# Side-chain requirements of a nanobody interface on an Apple domain

A lysine stands out from a helix of the target, an Apple domain-containing protein from Araneoidea, with acidic and hydrophobic neighbours around it. This helix, an adjacent strand and the flanking loops form the site addressed here by a 120-residue nanobody. All structures and effects are computed, with each outcome judged from a predicted interface and none measured in the laboratory.

Target sequence: MILNRPFIFTDSPCHRQWSFDRIPGVQLFGYDDKPLSNIESRDVCLEKCNIEDSFVCRSARYDRLKKTCVLSRHDRRTAPEAFRKSLRQVEYLENQCVTGGKHVH

Starting nanobody sequence: QVQLQESGGGLVQAGGSLRLSCAASGSILGIVLSGWYRQAPGKQRELVAAIPRSGRINYANSVKGRFTISRDNAANTVYLQMNSLKPEDTAVYYCNVVQRLPNGFYQSYWGQGTQVTVSS

In silico complex, binder last:
């Protein structure tokens, strides 16, 4: 059985592990950098963000009903004014594994 | 539309090897990412390996050093060489590709999956 928290480090907790903060019913408006269709689950959406190589993927939005996953180079810190309640049944997924080195890419 | 045809699954003893293939056909222009995912009973589908058209190859930590993803662009086929197989690798393995569409949206496609069973 995996421990209940995958990350316990004081520096980047996700050097080879993934950690996302999940907030249902909110989204980051206007920063849809890579909208993906036919994404089977939240976990697949998170993995697409984690492996994204053309920009630093700071957040994703997953719609389980439509099976869509939208990747963004922005999050609550970089675009706080865009972070608002959504009328859609979506999940905001914020990458906790963004490091200073990845910010320059 | 992209059609994916997987092959190479089966039953193998622990320590053995298998090679999975995923052949893409149809409207294959614009494929920017290919990969393999797996799903064991009662678990969510997880990434095994991904190979972009250009850029970094990604592997799950649990398969690094044992599995190798590669691509034959002339045959439009992606391979997963699986060595040193363990019972924990038992799962249905799914091919996935991502295609960039002319409108800037991306479409993901899944194969039907191939069973890999590793006996102890």
């Amino acid at each position: 059985m995996i421990l209940n928290r995958p990350f316990i480090f004081t520096d980047s907790p996700c050097h080879r592990q993934w950690s996302f903060d999940r907030i249902p019913g909110v989204q980051l408006f206007g920063y849809d950098d890579k909208p993906l269709s036919n994404i089977e689950s939240r976990d697949v959406c998170l993995e697409k963000c984690n492996i994204e190589d053309s920009f630093v993927c700071r957040s994703a939005r997953y719609d389980r009903l439509k099976k869509t996953c939208v990747l963004s180079r922005h999050d609550r810190r970089t675009a706080p004014e865009a972070f608002r309640k959504s009328l859609r049944q979506v999940e905001y997924l914020e990458n906790q594994c963004v490091t200073g080195g990845k910010h320059v890419h | 539309q992209v059609q994916l045809q997987e092959s190479g699954g089966g039953l193998v003893q622990a320590g053995g090897s298998l090679r999975l293939s995923c052949a893409a056909s149809g409207s294959i222009l614009g494929i920017v990412l290919s990969g393999w995912y797996r799903q064991a009973p009662g678990k969510q589908r997880e990434l095994v390996a991904a190979i972009p058209r250009s850029g970094r190859i990604n592997y799950a930590n649990s398969v690094k050093g044992r599995f190798t993803i590669s691509r034959d662009n002339a045959a439009n086929t992606v391979y997963l060489q699986m060595n040193s197989l363990k019972p924990e690798d038992t799962a249905v393995y799914y091919c996935n590709v991502v295609q960039r569409l002319p409108n800037g949206f991306y479409q993901s496609y899944w194969g039907q999956g191939t069973q890999v069973t590793v006996s102890s």

Numbering is sequential along each chain and follows no antibody convention. In the starting model, the nanobody framework covers target helix residues D43, V44 and E47, while binder Y37 and N96 hydrogen-bond to the lysine, K48. CDR3 runs alongside the target strand from K34 to S37, pairing backbone to backbone through Y106 and S108. CDR2 lies near target I51 and D53 at the end of the helix. Every substitution is made in the binder, and each mutant is built from and compared with the current lead, initially the starting design.

## 1. P52K

Replacing CDR2 P52 with lysine is predicted to boost binding greatly. The proline has no consistent contact with the target, whereas the lysine forms a salt bridge with target D53 and a hydrogen bond to the backbone of I51. A long, positive side chain plausibly suits this spot because it can reach both an acid and a backbone carbonyl. Binder R56 loses its backbone hydrogen bond to D53, while V98 gains contact with target L36. The mutant becomes the current lead.

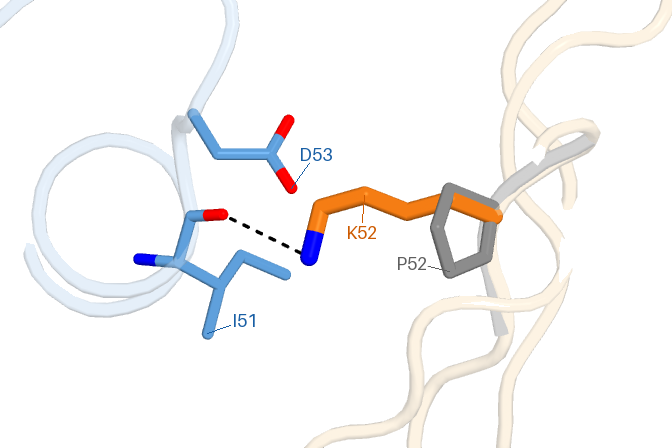
P52K beside target I51 and D53, with the old side chain in gray, the new one in orange and target residues in blue. In every panel, a dashed line is a polar contact in that particular model; the description keeps to bonds found in a majority of the models.

## 2. R56Y and S108I

Together, R56Y and S108I sharply reduce predicted binding. In the lead, CDR2 R56 forms a salt bridge with target D53, and CDR3 S108 hydrogen-bonds to S37 and N38. Tyrosine removes the charge and isoleucine replaces a small hydroxyl-bearing side chain with branched bulk. The mutant cannot be placed reliably, and either change could be responsible.

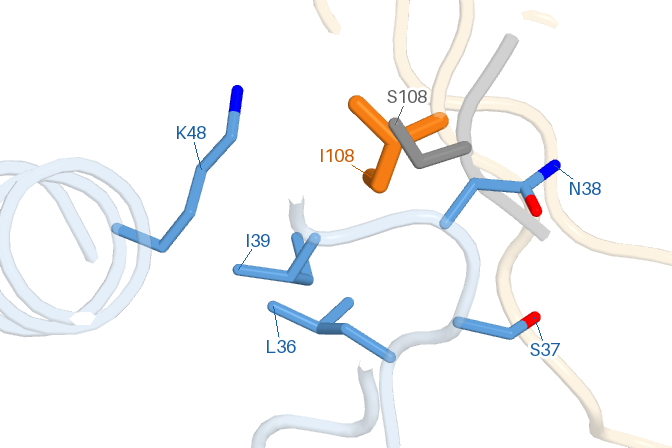
S108I with target L36, S37, N38, I39 and K48.

## 3. Q107L

With Q107L in CDR3, predicted affinity decreases steeply. The glutamine hydrogen-bonds to target S37, which leucine only grazes, and binder V98 loses its contact with L36. The amide may help hold CDR3 against the strand in this lead, a role that a hydrocarbon side chain cannot fill.

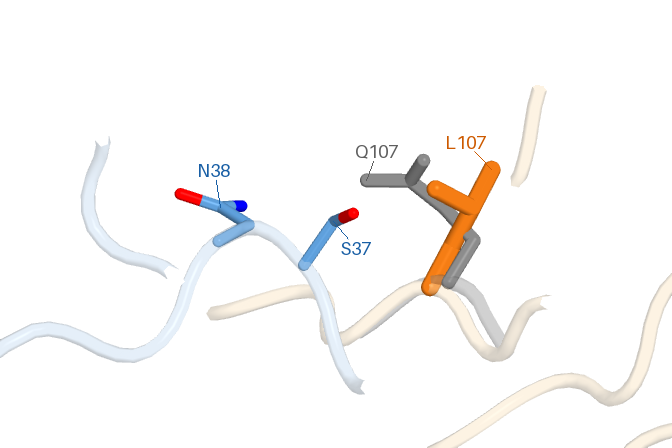
Q107L near target S37 and N38.

## 4. R56S

The R56S mutant comes out far behind in the prediction. Serine still hydrogen-bonds to target D53, but the arginine's salt bridge and close packing are gone. In this lead, a short neutral group appears to be a poor replacement for a charged partner.

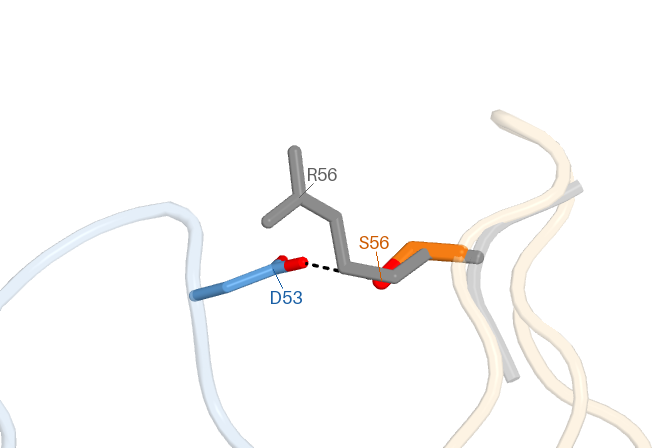
R56S beside target D53.

## 5. F105R

F105R, in CDR3, is predicted to destabilize the complex severely. The phenylalanine rests against target P35, a favourable pairing of aromatic and proline rings, whereas arginine makes only glancing contact. Binder V98 again parts from L36, suggesting that the disturbance spreads along the loop.

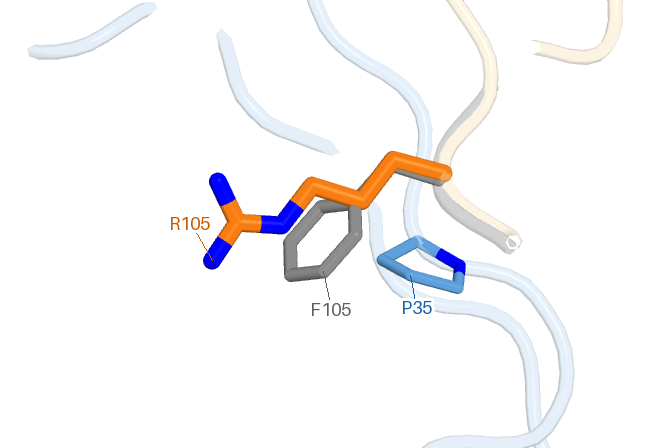
F105R next to target P35.

## 6. R56G and Q107L

Combining R56G with Q107L strongly diminishes predicted binding. Glycine removes the side chain that pairs with target D53, leucine removes the amide that bonds to S37, and no dependable binding geometry emerges. Q107L is already costly alone, so the glycine's share is unknown.

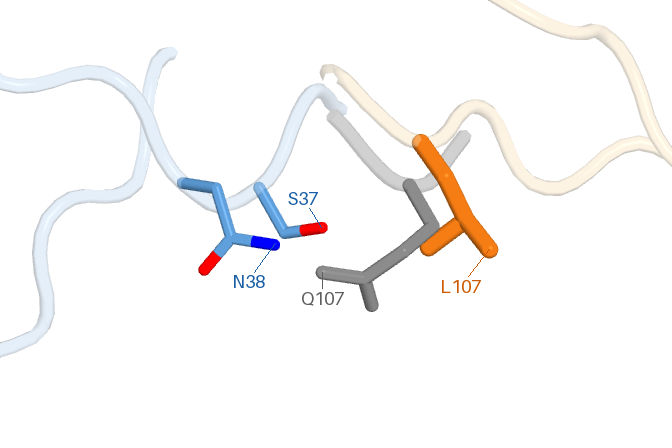
Q107L, one of the paired substitutions, with target S37 and N38.

## 7. K52Y and N58F

Predicted binding is greatly reduced by the CDR2 pair K52Y and N58F. Y52 retains a hydrogen bond to the target I51 backbone and still lies against D53, but cannot form the salt bridge. F58 contacts I51, as the asparagine does. Binder L47 also gains contact with I51, while V98 loses L36. The missing charge is a likely cause, although this mutant does not separate the two changes.

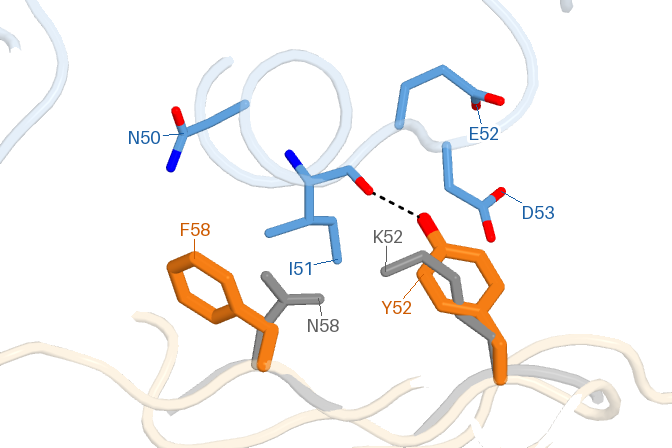
K52Y and N58F with target N50, I51, E52 and D53.

## 8. V98D and Y106L

V98D with Y106L, both in CDR3, lowers predicted affinity. Position 98 trades hydrophobic contact with target L36 for a salt bridge to K48. L106 keeps the backbone pairing with the strand and still meets K34 and L36, but loses the tyrosine's packing against P35 and an additional hydrogen bond to S37.

Other binder residues shift as well. Y37 loses its hydrogen bond to K48, S108 its bond to the N38 backbone and W110 its contact with E40, while R100 approaches the similarly charged target K34. The new salt bridge apparently does not offset these changes, which cannot be assigned to either substitution alone.

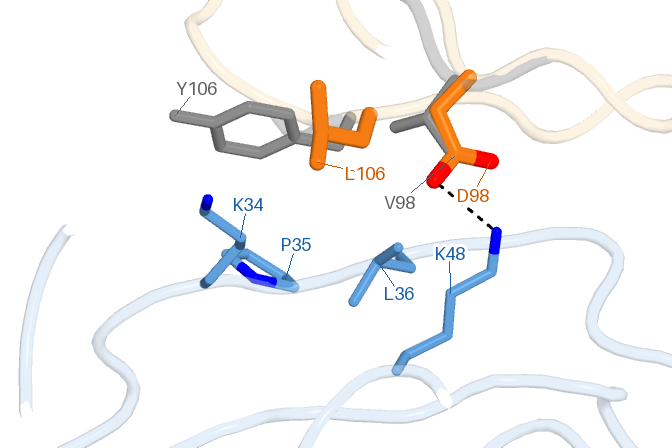
V98D and Y106L with target K34, P35, L36 and K48.

## 9. N96S

Shortening N96 to serine, at the base of CDR3, is predicted to diminish binding drastically. The asparagine hydrogen-bonds to target K48, and without it the model settles on no trustworthy arrangement. Serine is also polar, but may be too short to reach the lysine.

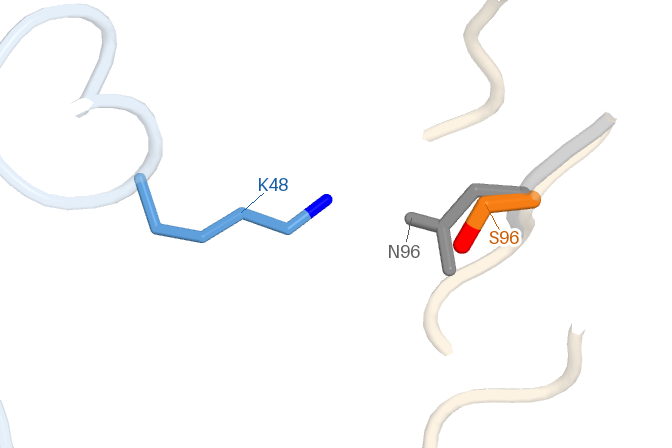
N96S near target K48, with the mutant superimposed on the earlier design's pose.

## 10. K52L

K52L leaves the design far behind the lead in the prediction. Leucine can reproduce neither the lysine's salt bridge to target D53 nor its side-chain hydrogen bond to the I51 backbone, and the complex is no longer modelled with confidence. Taken with the proline and tyrosine results, this suggests that positive charge matters more here than bulk.

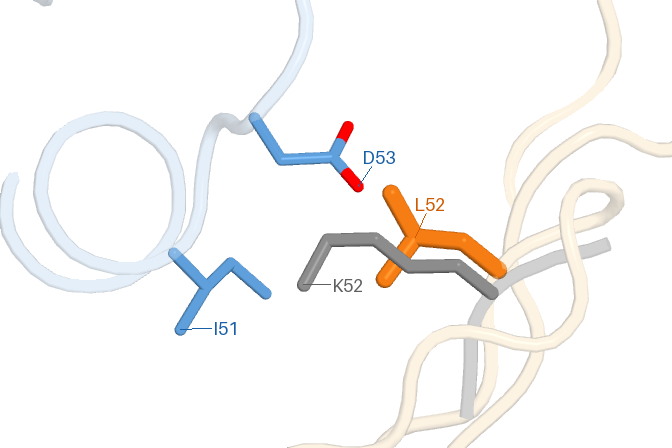
K52L beside target I51 and D53.

## 11. Y106K and Q107R

The adjacent substitutions Y106K and Q107R are predicted to destabilize the complex heavily. They remove the ring that covers target K34, P35 and L36 and the amide that bonds to S37. No reliable docking results. Added positive charge near K34 could be repulsive, but that effect cannot be separated from the lost contacts.

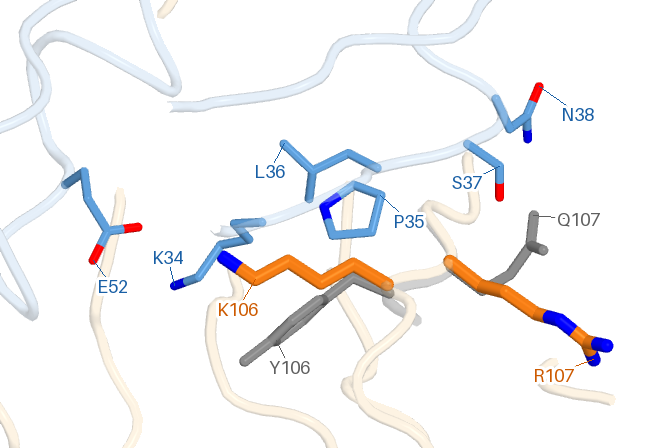
Y106K and Q107R, overlaid on the earlier design's pose, with target K34 to N38 and E52.

## 12. L33R

Predicted affinity falls sharply with L33R in CDR1. The leucine makes hydrophobic contact with target I51, while the arginine mutant has no well-defined bound position. A large charged group probably fits poorly against isoleucine, especially with target K48 nearby.

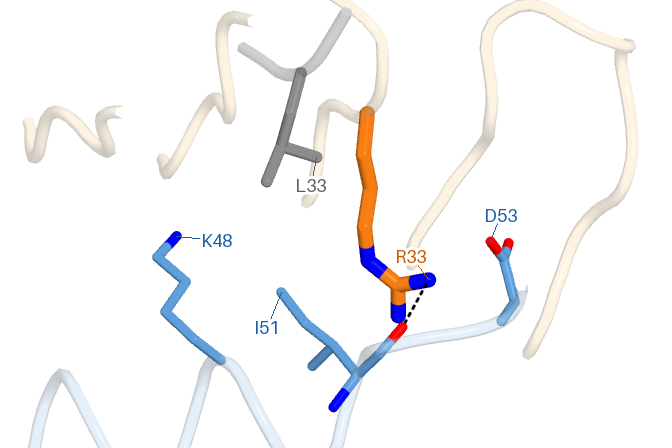
L33R with target K48, I51 and D53.

## 13. V98P

V98P greatly reduces predicted binding. The valine lies against target L36, and with proline the placement of the binder becomes uncertain. Proline lacks a backbone NH and restricts the chain, so it may distort CDR3. This seems likelier than simple loss of the L36 contact, since the mutant containing D98 loses that contact yet still docks.

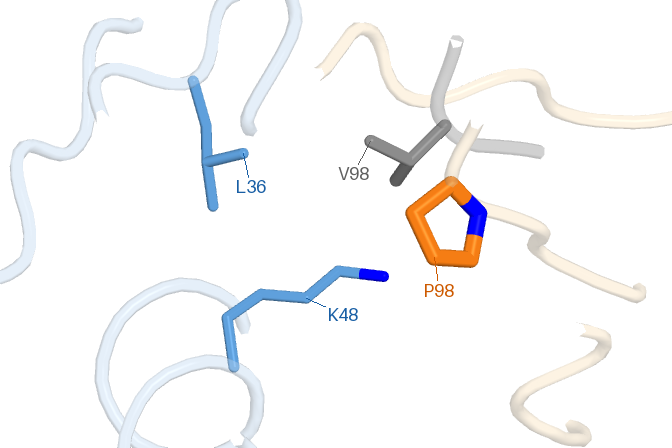
V98P near target L36 and K48.

## 14. F105G

F105G is predicted to diminish binding, though less severely than F105R. Glycine leaves only a trace of contact with target P35, and binder V98 loses L36. Both replacements suggest that the ring helps seat CDR3 in this lead. The contacts do not explain why glycine costs less.

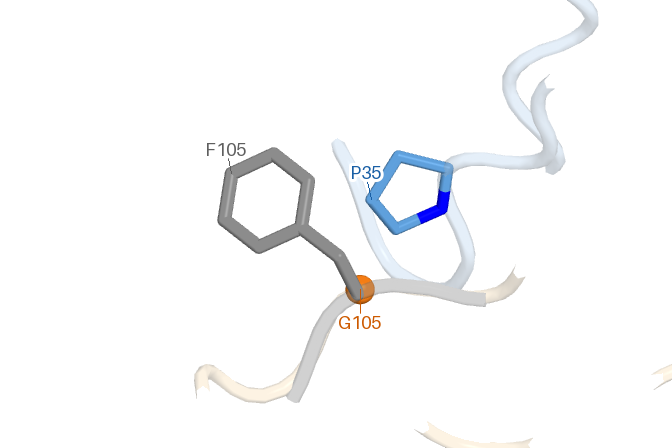
F105G next to target P35.

## 15. N58F and V98D

When N58F is paired with V98D, predicted binding is improved. F58 offers target I51 a larger nonpolar surface than asparagine does, and D98 exchanges the valine's L36 contact for a salt bridge to K48. Binder L47 gains contact with I51 and a backbone hydrogen bond to E47. Against this, Y37 loses its bond to K48, Y106 its packing with P35 and S108 its bond to the N38 backbone.

Both substitutions suit the helix chemically, but neither is tested alone, so the gain belongs to the pair. Their earlier setbacks may therefore reflect their partners, K52Y and Y106L. This mutant becomes the current lead, carrying P52K, N58F and V98D.

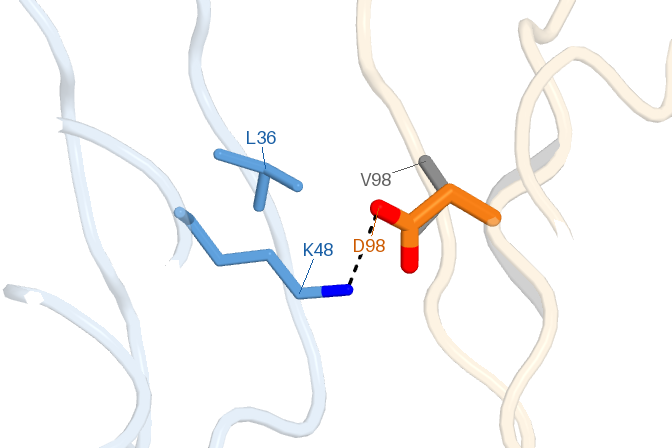
V98D with target L36 and K48.

## 16. R56S

In the new lead, R56S leaves predicted binding essentially unchanged. The arginine's salt bridge to target D53 disappears, and serine scarcely reaches that residue. The same substitution is very costly in mutant 4, so the revised contacts around I51 and K48 may make this bridge dispensable. The lead retains R56.

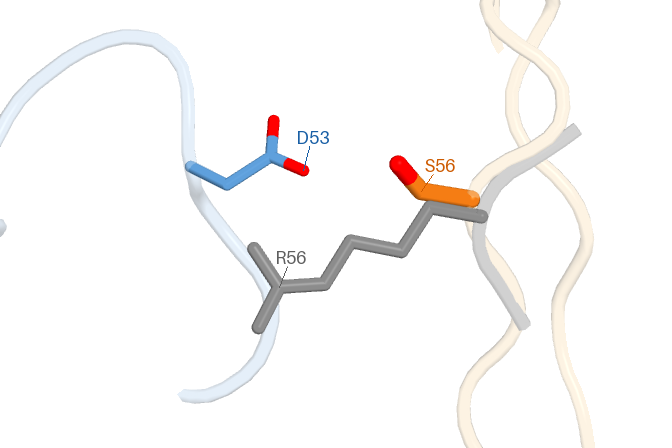
R56S and target D53.

## 17. Q107L

Q107L now comes out about level in the prediction. In this lead the glutamine only brushes target S37 and N38, so there is no hydrogen bond to lose, which plausibly explains the contrast with mutant 3. Leucine similarly skims S37, and binder Y106 regains contact with P35. The substitution is not kept.

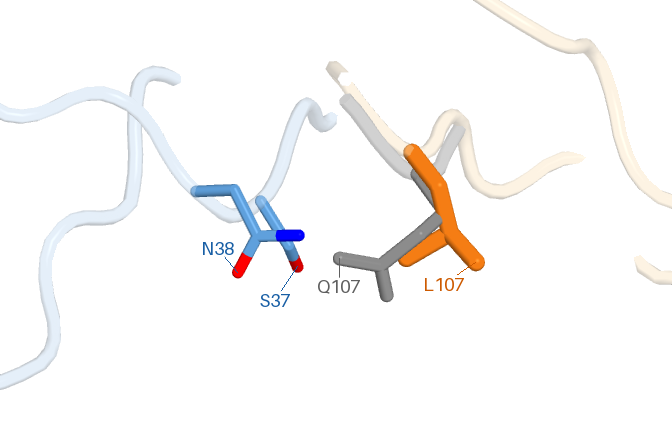
Q107L alongside target S37 and N38.

## 18. G30N and F105R

Predicted affinity holds steady with G30N and F105R together. CDR1 position 30 has no lasting target contact as either glycine or asparagine. R105 now lies against target P35 as the phenylalanine does, perhaps using the nonpolar part of its side chain. Neither substitution is adopted.

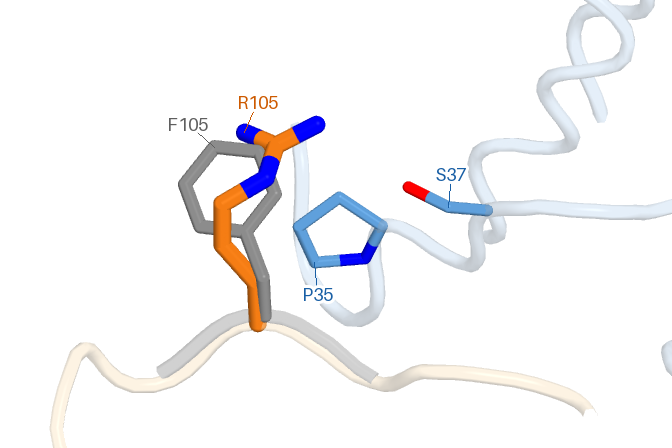
F105R, one of the paired substitutions, near target P35 and S37.

## 19. F105R

F105R alone has no appreciable effect on predicted binding. The arginine again maintains the phenylalanine's contact with target P35, so its tolerance does not require G30N. The contrast with mutant 5 suggests that a better-anchored binder can keep a flexible side chain seated here. The lead is unchanged.

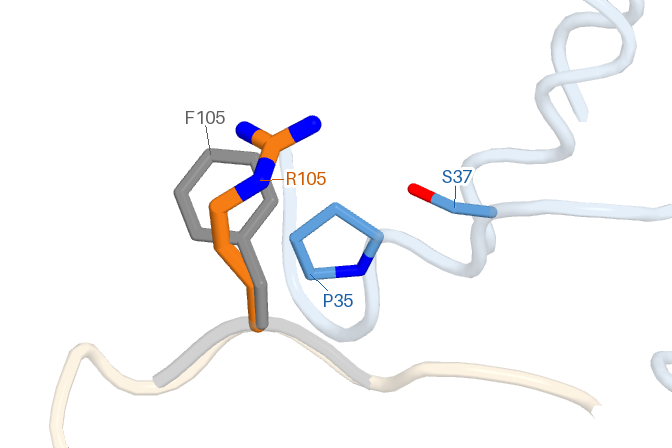
F105R with target P35 and S37.

## The resulting design

The best design overall is mutant 15, which carries P52K, N58F and V98D. Its interface is modelled with confidence, and its predicted binding is far better than that of the starting nanobody.

Final nanobody sequence: QVQLQESGGGLVQAGGSLRLSCAASGSILGIVLSGWYRQAPGKQRELVAAIKRSGRIFYANSVKGRFTISRDNAANTVYLQMNSLKPEDTAVYYCNVDQRLPNGFYQSYWGQGTQVTVSS

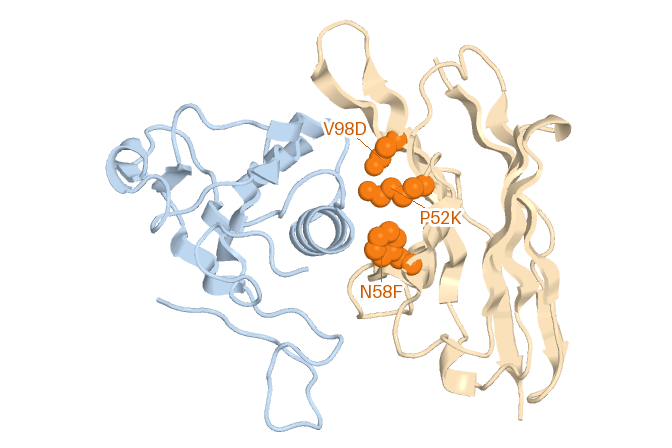
The whole final complex, with the target in pale blue, the binder in pale orange and the side chains that differ from the start as orange spheres.

## What the target asks of a binder

The predictions favor charge complementarity around a hydrophobic patch on the helix. Target D53 and the I51 backbone are best served by lysine at binder position 52, the clearest single gain. The I51 side chain is covered by binder L33, L47 and F58. Target K48 takes a hydrogen bond from N96 and a salt bridge from D98, although D98 and F58 are supported only as a pair.

Along the strand, the models favor preserving the backbone pairing of binder Y106 and S108 with target P35 and S37, with the tyrosine ring against K34 and L36. The evidence for these two side chains comes only from double mutants. Framework Y37, Q44, R45 and W110 complete the contact around the helix, and N61 bonds to the target R16 backbone, but their alternatives are untested.

The predictions argue against leucine at binder position 52, arginine at 33, serine at 96 and proline at 98. Binder R56, F105 and Q107 depend on context: replacements that are very costly before N58F and V98D are neutral afterwards. None of those replacements improves predicted binding, so the original residues remain the safer choice, and tolerance in one design should not be assumed in another.